The target was a DUF4936 family protein from Pseudomonadota.

Target sequence: MVSYYIYYRVRPDLAPSAARATLGALQAALARRTGVRGRLLHRADDAATFMEIYDDVSDADRFEDALRDEVDAHRADELLVPGTSRHMERFVPCA

Starting nanobody, numbered sequentially along the chain: DVQLQASGGGSVQAGGSLRLSCVASQNILNDYIMGWYRQVPGSQRERVALIRDDFTKLAGSVEGRFTISRDNAKNSIYLQMNNLKPEDSAVYYCRAAGRVDYWGQGTQVTVSS

Computed backbone of the complex, before any changes:
């Protein structure tokens, strides 16, 4: 099983509620396609820096393919500070 | 359960145009992310274009030359390919991506120099 931690900074000139609405719709679509419910957080000291968390994904390849599609379909990259990207880190249980 | 039928491939000289069609056997275009992929032997399929509702995205290598469109009444998507280059030669597949992924059988595009 793989857990995903995806972080990025959205443009500071965007209303935080607009960014959250787009990201919420993306996570809802992923849940419908994959059954994986995500969480959405932002840094305590920077409300423009977001973290998406997807825990205990059993089919990593299928999930990552769906994530790529939904990021594109929801135009999530257009929320970001120009020239930056979504950073994804994969974690597995230690034992 | 869902069948995707791709057509419109063929042979053309560099600089030419082709239009690919993909017809779904059921009314699914609103429920799925539709797209075109291409593959040369020995390589993985690469994404060429996506469409959902009014949103489209093209791969950088074909941007400005290819256009994806859809016709919901005909359960069809299309790929208009202009200014074709030899490196565009591949088998082109349509895909419906959702809870289940459906793939068409593919249509060959061959661009000669």
């Amino acid at each position: 099983m793989v857990s995903y931690y995806i972080y990025y900074r959205v443009r500071p000139d965007l209303a935080p509620s607009a960014a959250r609405a787009t990201l919420g719709a993306l996570q809802a679509a992923l849940a419908r396609r994959t059954g994986v419910r995500g969480r959405l957080l932002h840094r305590a000291d920077d409300a423009a820096t977001f973290m998406e968390i997807y825990d205990d994904v059993s089919d990593a390849d299928r999930f990552e393919d769906a994530l790529r599609d939904e990021v594109d379909a929801h135009r999530a990259d257009e929320l970001l500070v120009p020239g930056t990207s979504r950073h994804m880190e994969r974690f597995v249980p230690c034992a | 359960d869902v069948q995707l039928q791709a057509s419109g491939g063929g042979s053309v000289q560099a600089g030419g145009s082709l239009r690919l069609s993909c017809v779904a056997s059921q009314n699914i275009l609103n429920d799925y992310i539709m797209g075109w992929y291409r593959q040369v032997p020995g390589s993985q399929r690469e994404r060429v274009a996506l469409i959902r509702d009014d949103f489209t995205k093209l791969a950088g290598s074909v941007e400005g030359r290819f256009t994806i469109s859809r016709d919901n009444a005909k359960n069809s998507i299309y790929l208009q390919m202009n200014n074709l280059k030899p490196e565009d030669s591949a088998v082109y597949y349509c895909r419906a991506a959702g809870r289940v992924d459906y793939w068409g059988q593919g249509t060959q595009v061959t661009v000669s120099s």

All structures and changes in binding were computed, and none was checked by experiment.

K57H+R95Y+A97D was predicted to be highly unfavorable for binding relative to the starting nanobody, the initial baseline. K57 in CDR2 had formed a salt bridge with target D72. In CDR3, R95 had paired with target D65 and D69, while A97 had only grazed target R33 and D69. The mutant could not be placed reliably. Shifting charge toward negative beside an acidic surface was a plausible cause, although the edits were not separated.

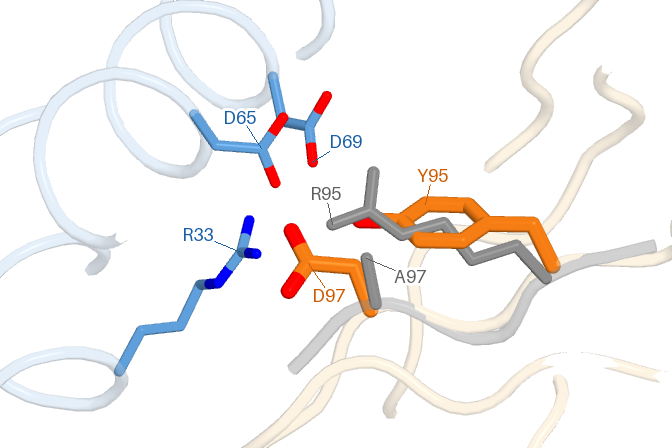
R95Y and A97D on the baseline pose near target R33, D65 and D69, with old side chains gray, new ones orange and target residues blue. Only one of the repeated predictions is pictured each time, with dashes for its possible hydrogen bonds; the description keeps to bonds found in a majority of the models.

Relative to the baseline, R99V in CDR3 did not appreciably alter the predicted association. Both residues hydrogen-bonded to target R62 through their backbone, a contact that did not require arginine. The baseline was kept.

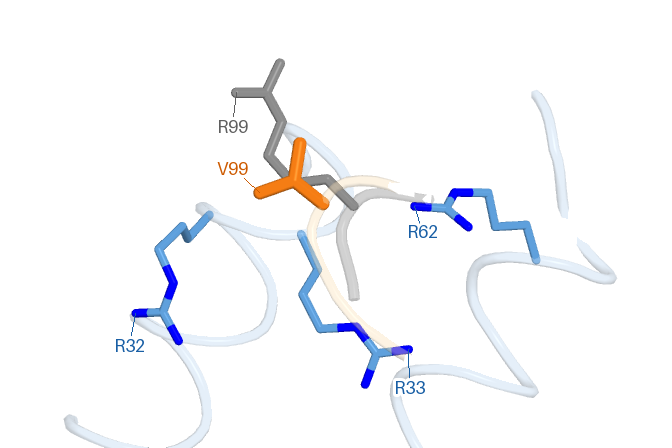
R99V near target R32, R33 and R62.

The R99Y+D101T mutant was expected to bind far less avidly than the baseline and had no dependable binding mode. R99 had supplied that backbone bond, and D101, also in CDR3, had sat near the like-charged target D65. These contacts did not explain so large a loss.

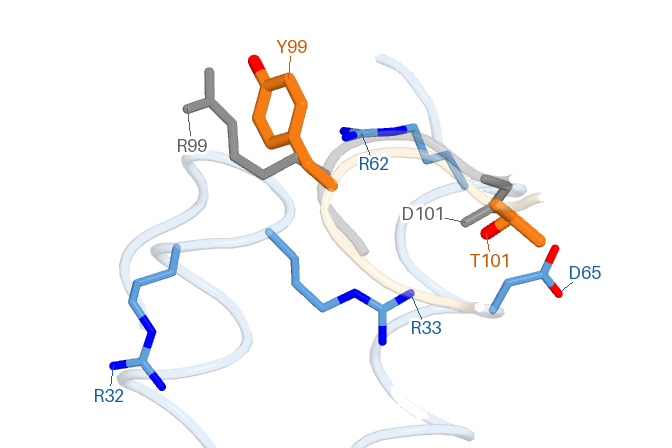
R99Y+D101T near target R32, R33, R62 and D65.

In the calculations, R52F in CDR2 was predicted to weaken binding sharply. R52 had formed a salt bridge with target E70, and with phenylalanine the complex became uncertain. A bulky, uncharged ring may have been a poor fit beside that carboxylate.

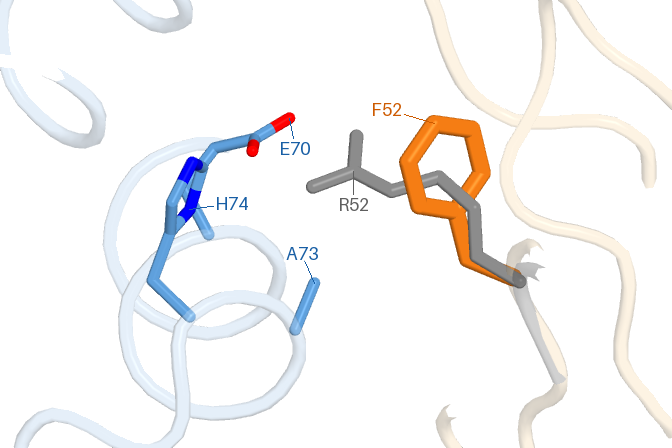
R52F on the baseline pose near target E70, A73 and H74.

With R52K+F55H+G98D applied, predicted binding was enhanced, and this mutant became the baseline. K52 lay against target A73 and no longer paired with target E70, suggesting that this salt bridge was dispensable. In CDR2, F55 had rested on target D72, A73 and R75; H55 still touched R75 and hydrogen-bonded to the A73 backbone. In CDR3, D98 kept the glycine's backbone bond to target R33 and added a salt bridge with target R32. Binder R47, in the framework, also met target R68. No single edit could be credited.

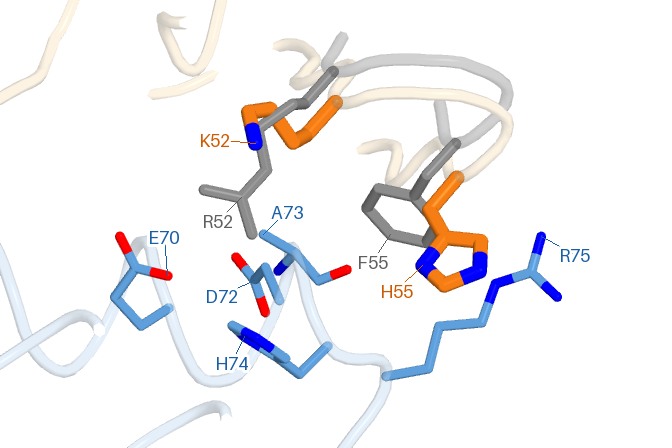
F55H and R52K near target E70, D72, A73, H74 and R75.

I33F in CDR1 was computed to be favorable for binding and was carried forward. Isoleucine had touched target D69 and A73, whereas phenylalanine also reached target R33 and E70, probably covering the helical surface more fully. Framework residues Y37 and R45 of the binder gained contacts with target D65, while K52 left target A73 and K57 lost its salt bridge.

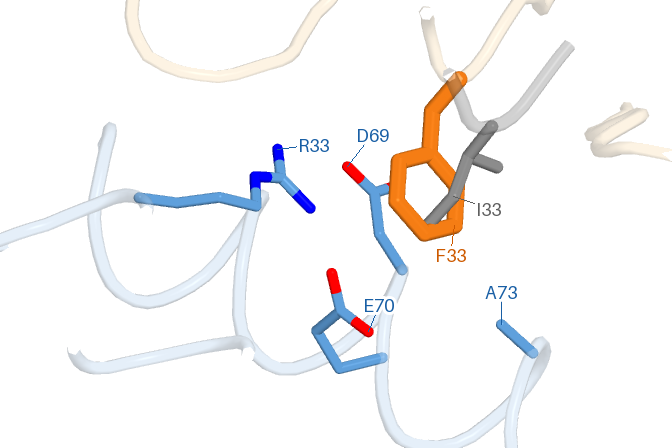
I33F near target R33, D69, E70 and A73.

Compared with this baseline, K57R weakened the modelled association and was discarded. Lysine had simply leaned on target D72; arginine did so too and added salt bridges with target D72 and D77. Binder Y37, however, lost contact with target D65. Extra ion pairs thus did not guarantee a better prediction.

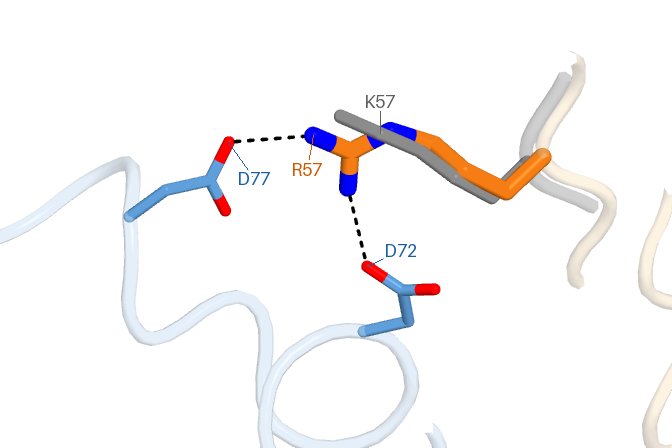
K57R near target D72 and D77.

The F33L+D98V mutant was predicted to bind much less avidly than the baseline, and its position on the target was unresolved. It lacked both the broad aromatic contact of F33 and the carboxylate of D98, which had paired with target R32 while its backbone bonded to target R33 and R62. Either loss could have been responsible.

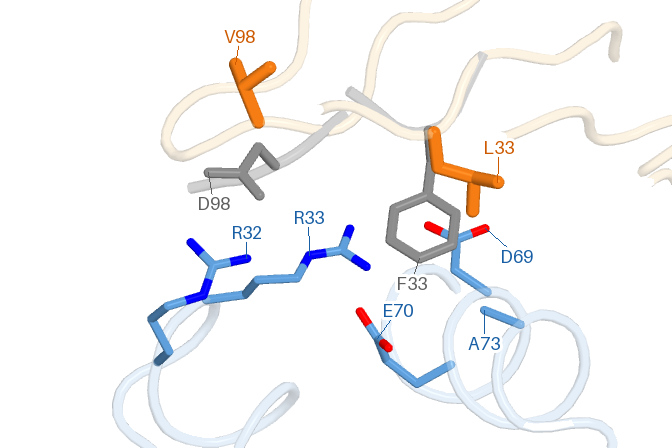
F33L+D98V on the baseline pose near target R32, R33, D69, E70 and A73.

R99A was predicted to weaken binding and was not retained. In this baseline, R99 lay along target R32 and hydrogen-bonded to its backbone, despite their like charges. Alanine preserved only the backbone bond to target R62. Valine had been tolerated before these side-chain contacts appeared, so the side chain may have mattered more in the newer background.

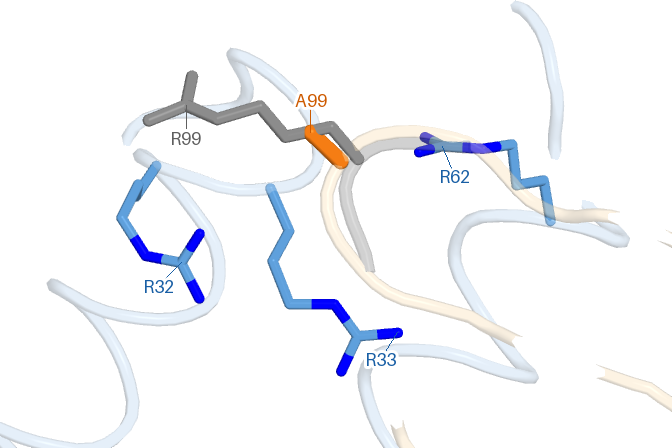
R99A near target R32, R33 and R62.

With D98Y+D101V applied, binding was expected to be greatly reduced, and no credible complex emerged. D98 had paired with target R32, and D101 had by now formed a salt bridge with target R62, though it remained near target D65. Removing both ion pairs may have unsettled CDR3.

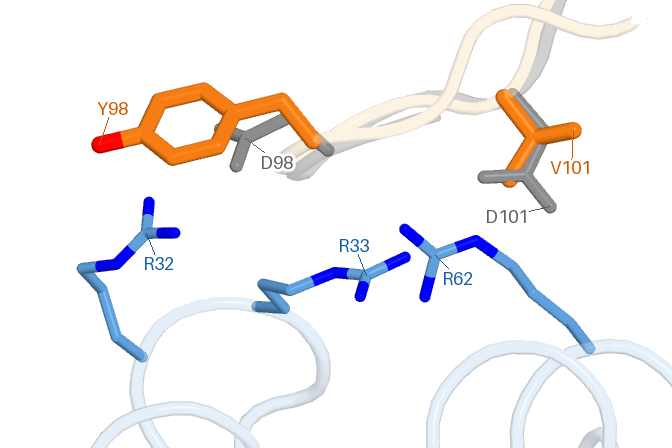
D98Y+D101V on the baseline pose near target R32, R33 and R62.

R99K was predicted to be roughly neutral for binding, leaving the baseline in place. Lysine lost the hydrogen bond to the backbone of target R32 but lay against target R32 and R33 and kept the bond to target R62. Alongside the alanine result, this suggested that side-chain contact counted for more than the lost bond.

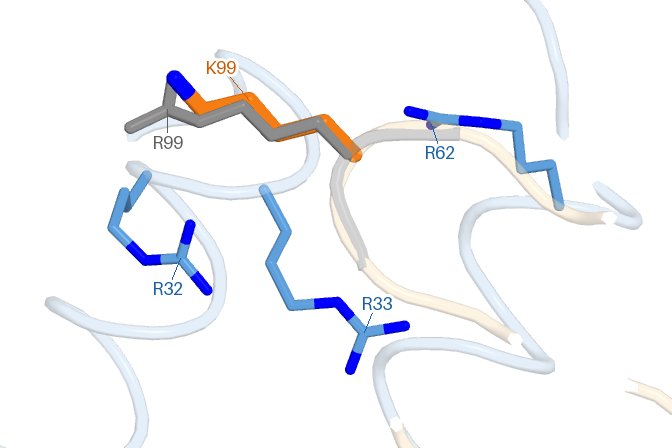
R99K near target R32, R33 and R62.

Relative to the baseline, D101R strengthened the predicted association and was adopted. The charge reversal gave up the salt bridge with target R62, while still touching that residue, and replaced likely repulsion from target D65 with salt bridges to target D61 and D65. Binder R47 and R95 also paired with target D65, as Y37 and R45 withdrew from it. A positive charge apparently suited this acidic patch better.

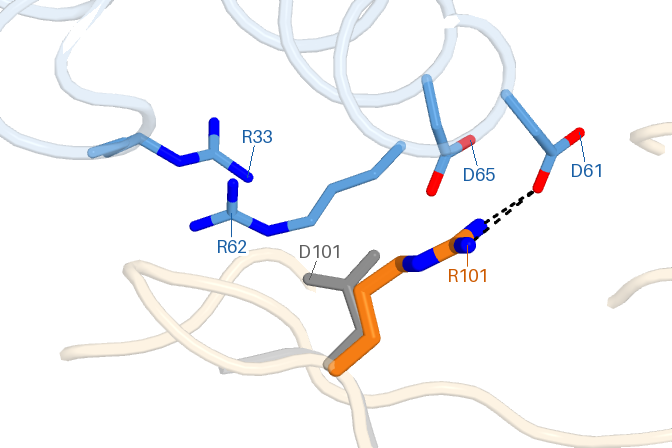
D101R near target R33, D61, R62 and D65.

The R101N mutant was expected to bind far less avidly than the new baseline and could not be positioned with confidence. Short, neutral asparagine could not reproduce the salt bridges with target D61 and D65. Since aspartate had supported a complex through target R62, having no ion pair here may have been the problem.

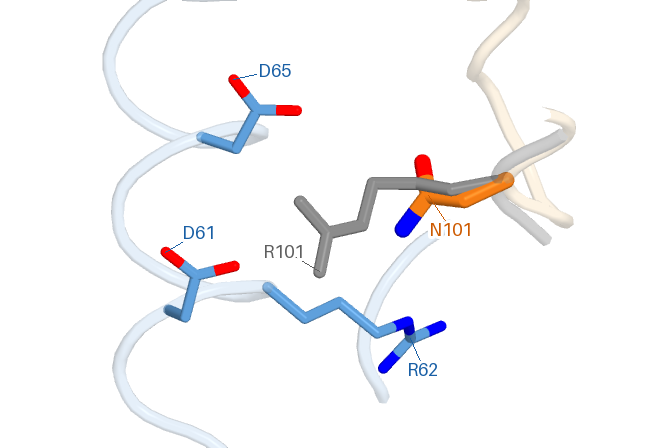
R101N on the baseline pose near target D61, R62 and D65.

In the calculations, N30D+H55L was predicted to strengthen binding, and both edits entered the baseline. Position 30 in CDR1 made no persistent target contact with either side chain. H55, which by then touched target D72 and bonded to its backbone, gave way to a leucine resting on target D72 and A73. Binder Y37 regained target D65, while R47 released it and moved away from the like-charged target R68. Nonpolar contact at position 55 may have helped, but it was not tested alone.

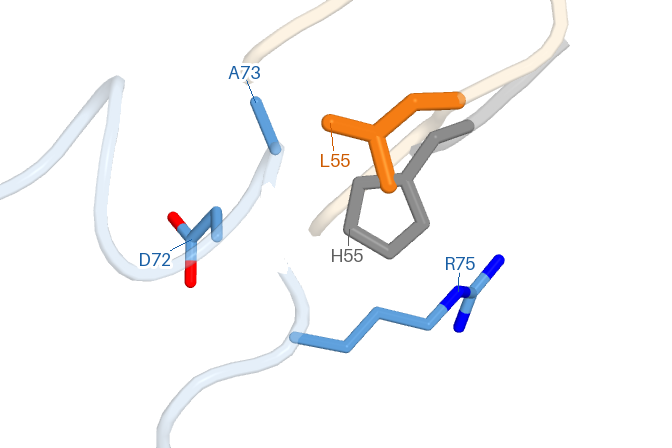
H55L near target D72, A73 and R75.

With R95Y applied, predicted binding was severely reduced, and the model gave no trustworthy arrangement. Tyrosine could not replace the salt bridges from R95 to target D65 and D69. This edit, earlier tested only in combination, was therefore enough to disrupt the modelled complex in this background.

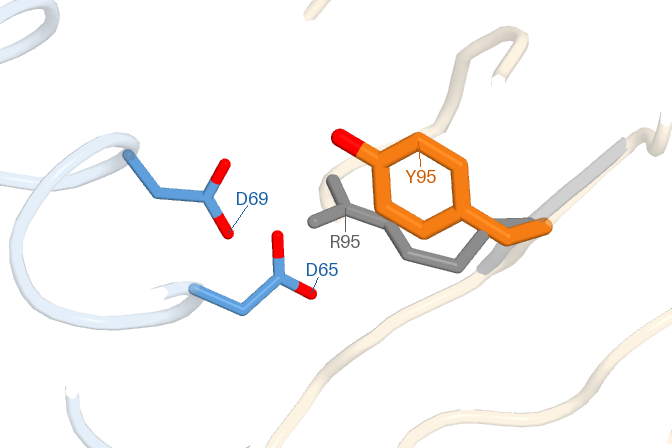
R95Y on the baseline pose near target D65 and D69.

L50G+L55F+R99Y was computed to be strongly unfavorable for binding and was set aside. L50 in CDR2 had covered target D69 and D72, whereas glycine made no lasting contact. F55 touched the same target residues as leucine. Y99 retained contact with target R33 but lost target R32 and R62, and binder Y37 left target D65. Losses in both loops may have contributed.

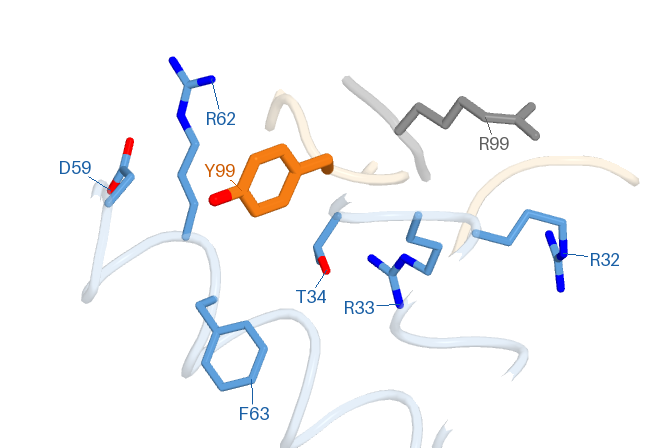
R99Y near target R32, R33, T34, D59, R62 and F63.

Relative to the baseline, L50D greatly weakened the predicted association and left the binding mode undefined. It put a carboxylate where leucine had rested on target D69 and D72, probably adding repulsion while removing nonpolar contact.

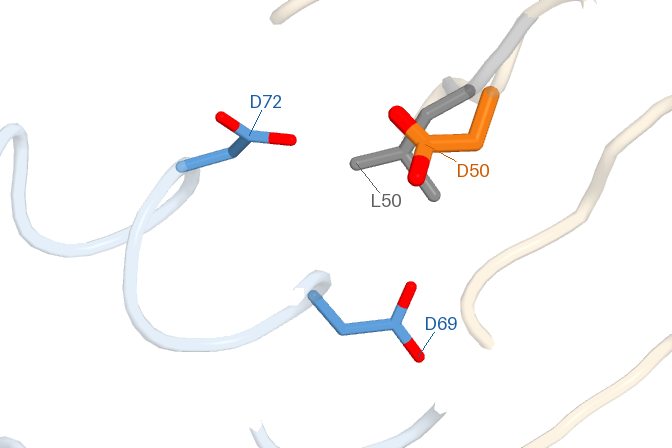
L50D on the baseline pose near target D69 and D72.

The best design overall carried N30D+I33F+R52K+F55L+G98D+D101R. It had a confidently modelled interface and was predicted to bind far better than the starting nanobody.

Final sequence: DVQLQASGGGSVQAGGSLRLSCVASQNILDDYFMGWYRQVPGSQRERVALIKDDLTKLAGSVEGRFTISRDNAKNSIYLQMNNLKPEDSAVYYCRAADRVRYWGQGTQVTVSS

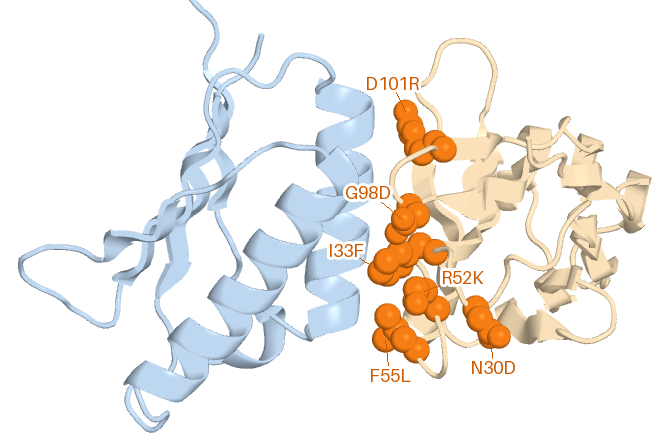
The final complex, with the target pale blue, the binder pale orange and side chains differing from the start shown as orange spheres.

The predictions favored a binder that met the acidic helical face of the target with arginines: R101 at target D61 and D65, R95 at target D65 and D69, and R47 (never varied) at target D69 and D72. They also favored an aromatic ring at binder position 33 and leucine at 50 to cover the surface around target D69 to A73. Less certainly, because they were changed only in combination, leucine suited position 55 and aspartate suited position 98, opposite target R32. Position 99 accepted arginine or lysine, and lysine was preferred to arginine at 57. The predictions argued against an acid at 50, an aromatic residue at 52 or 95, alanine at 99 and a short neutral side chain at 101.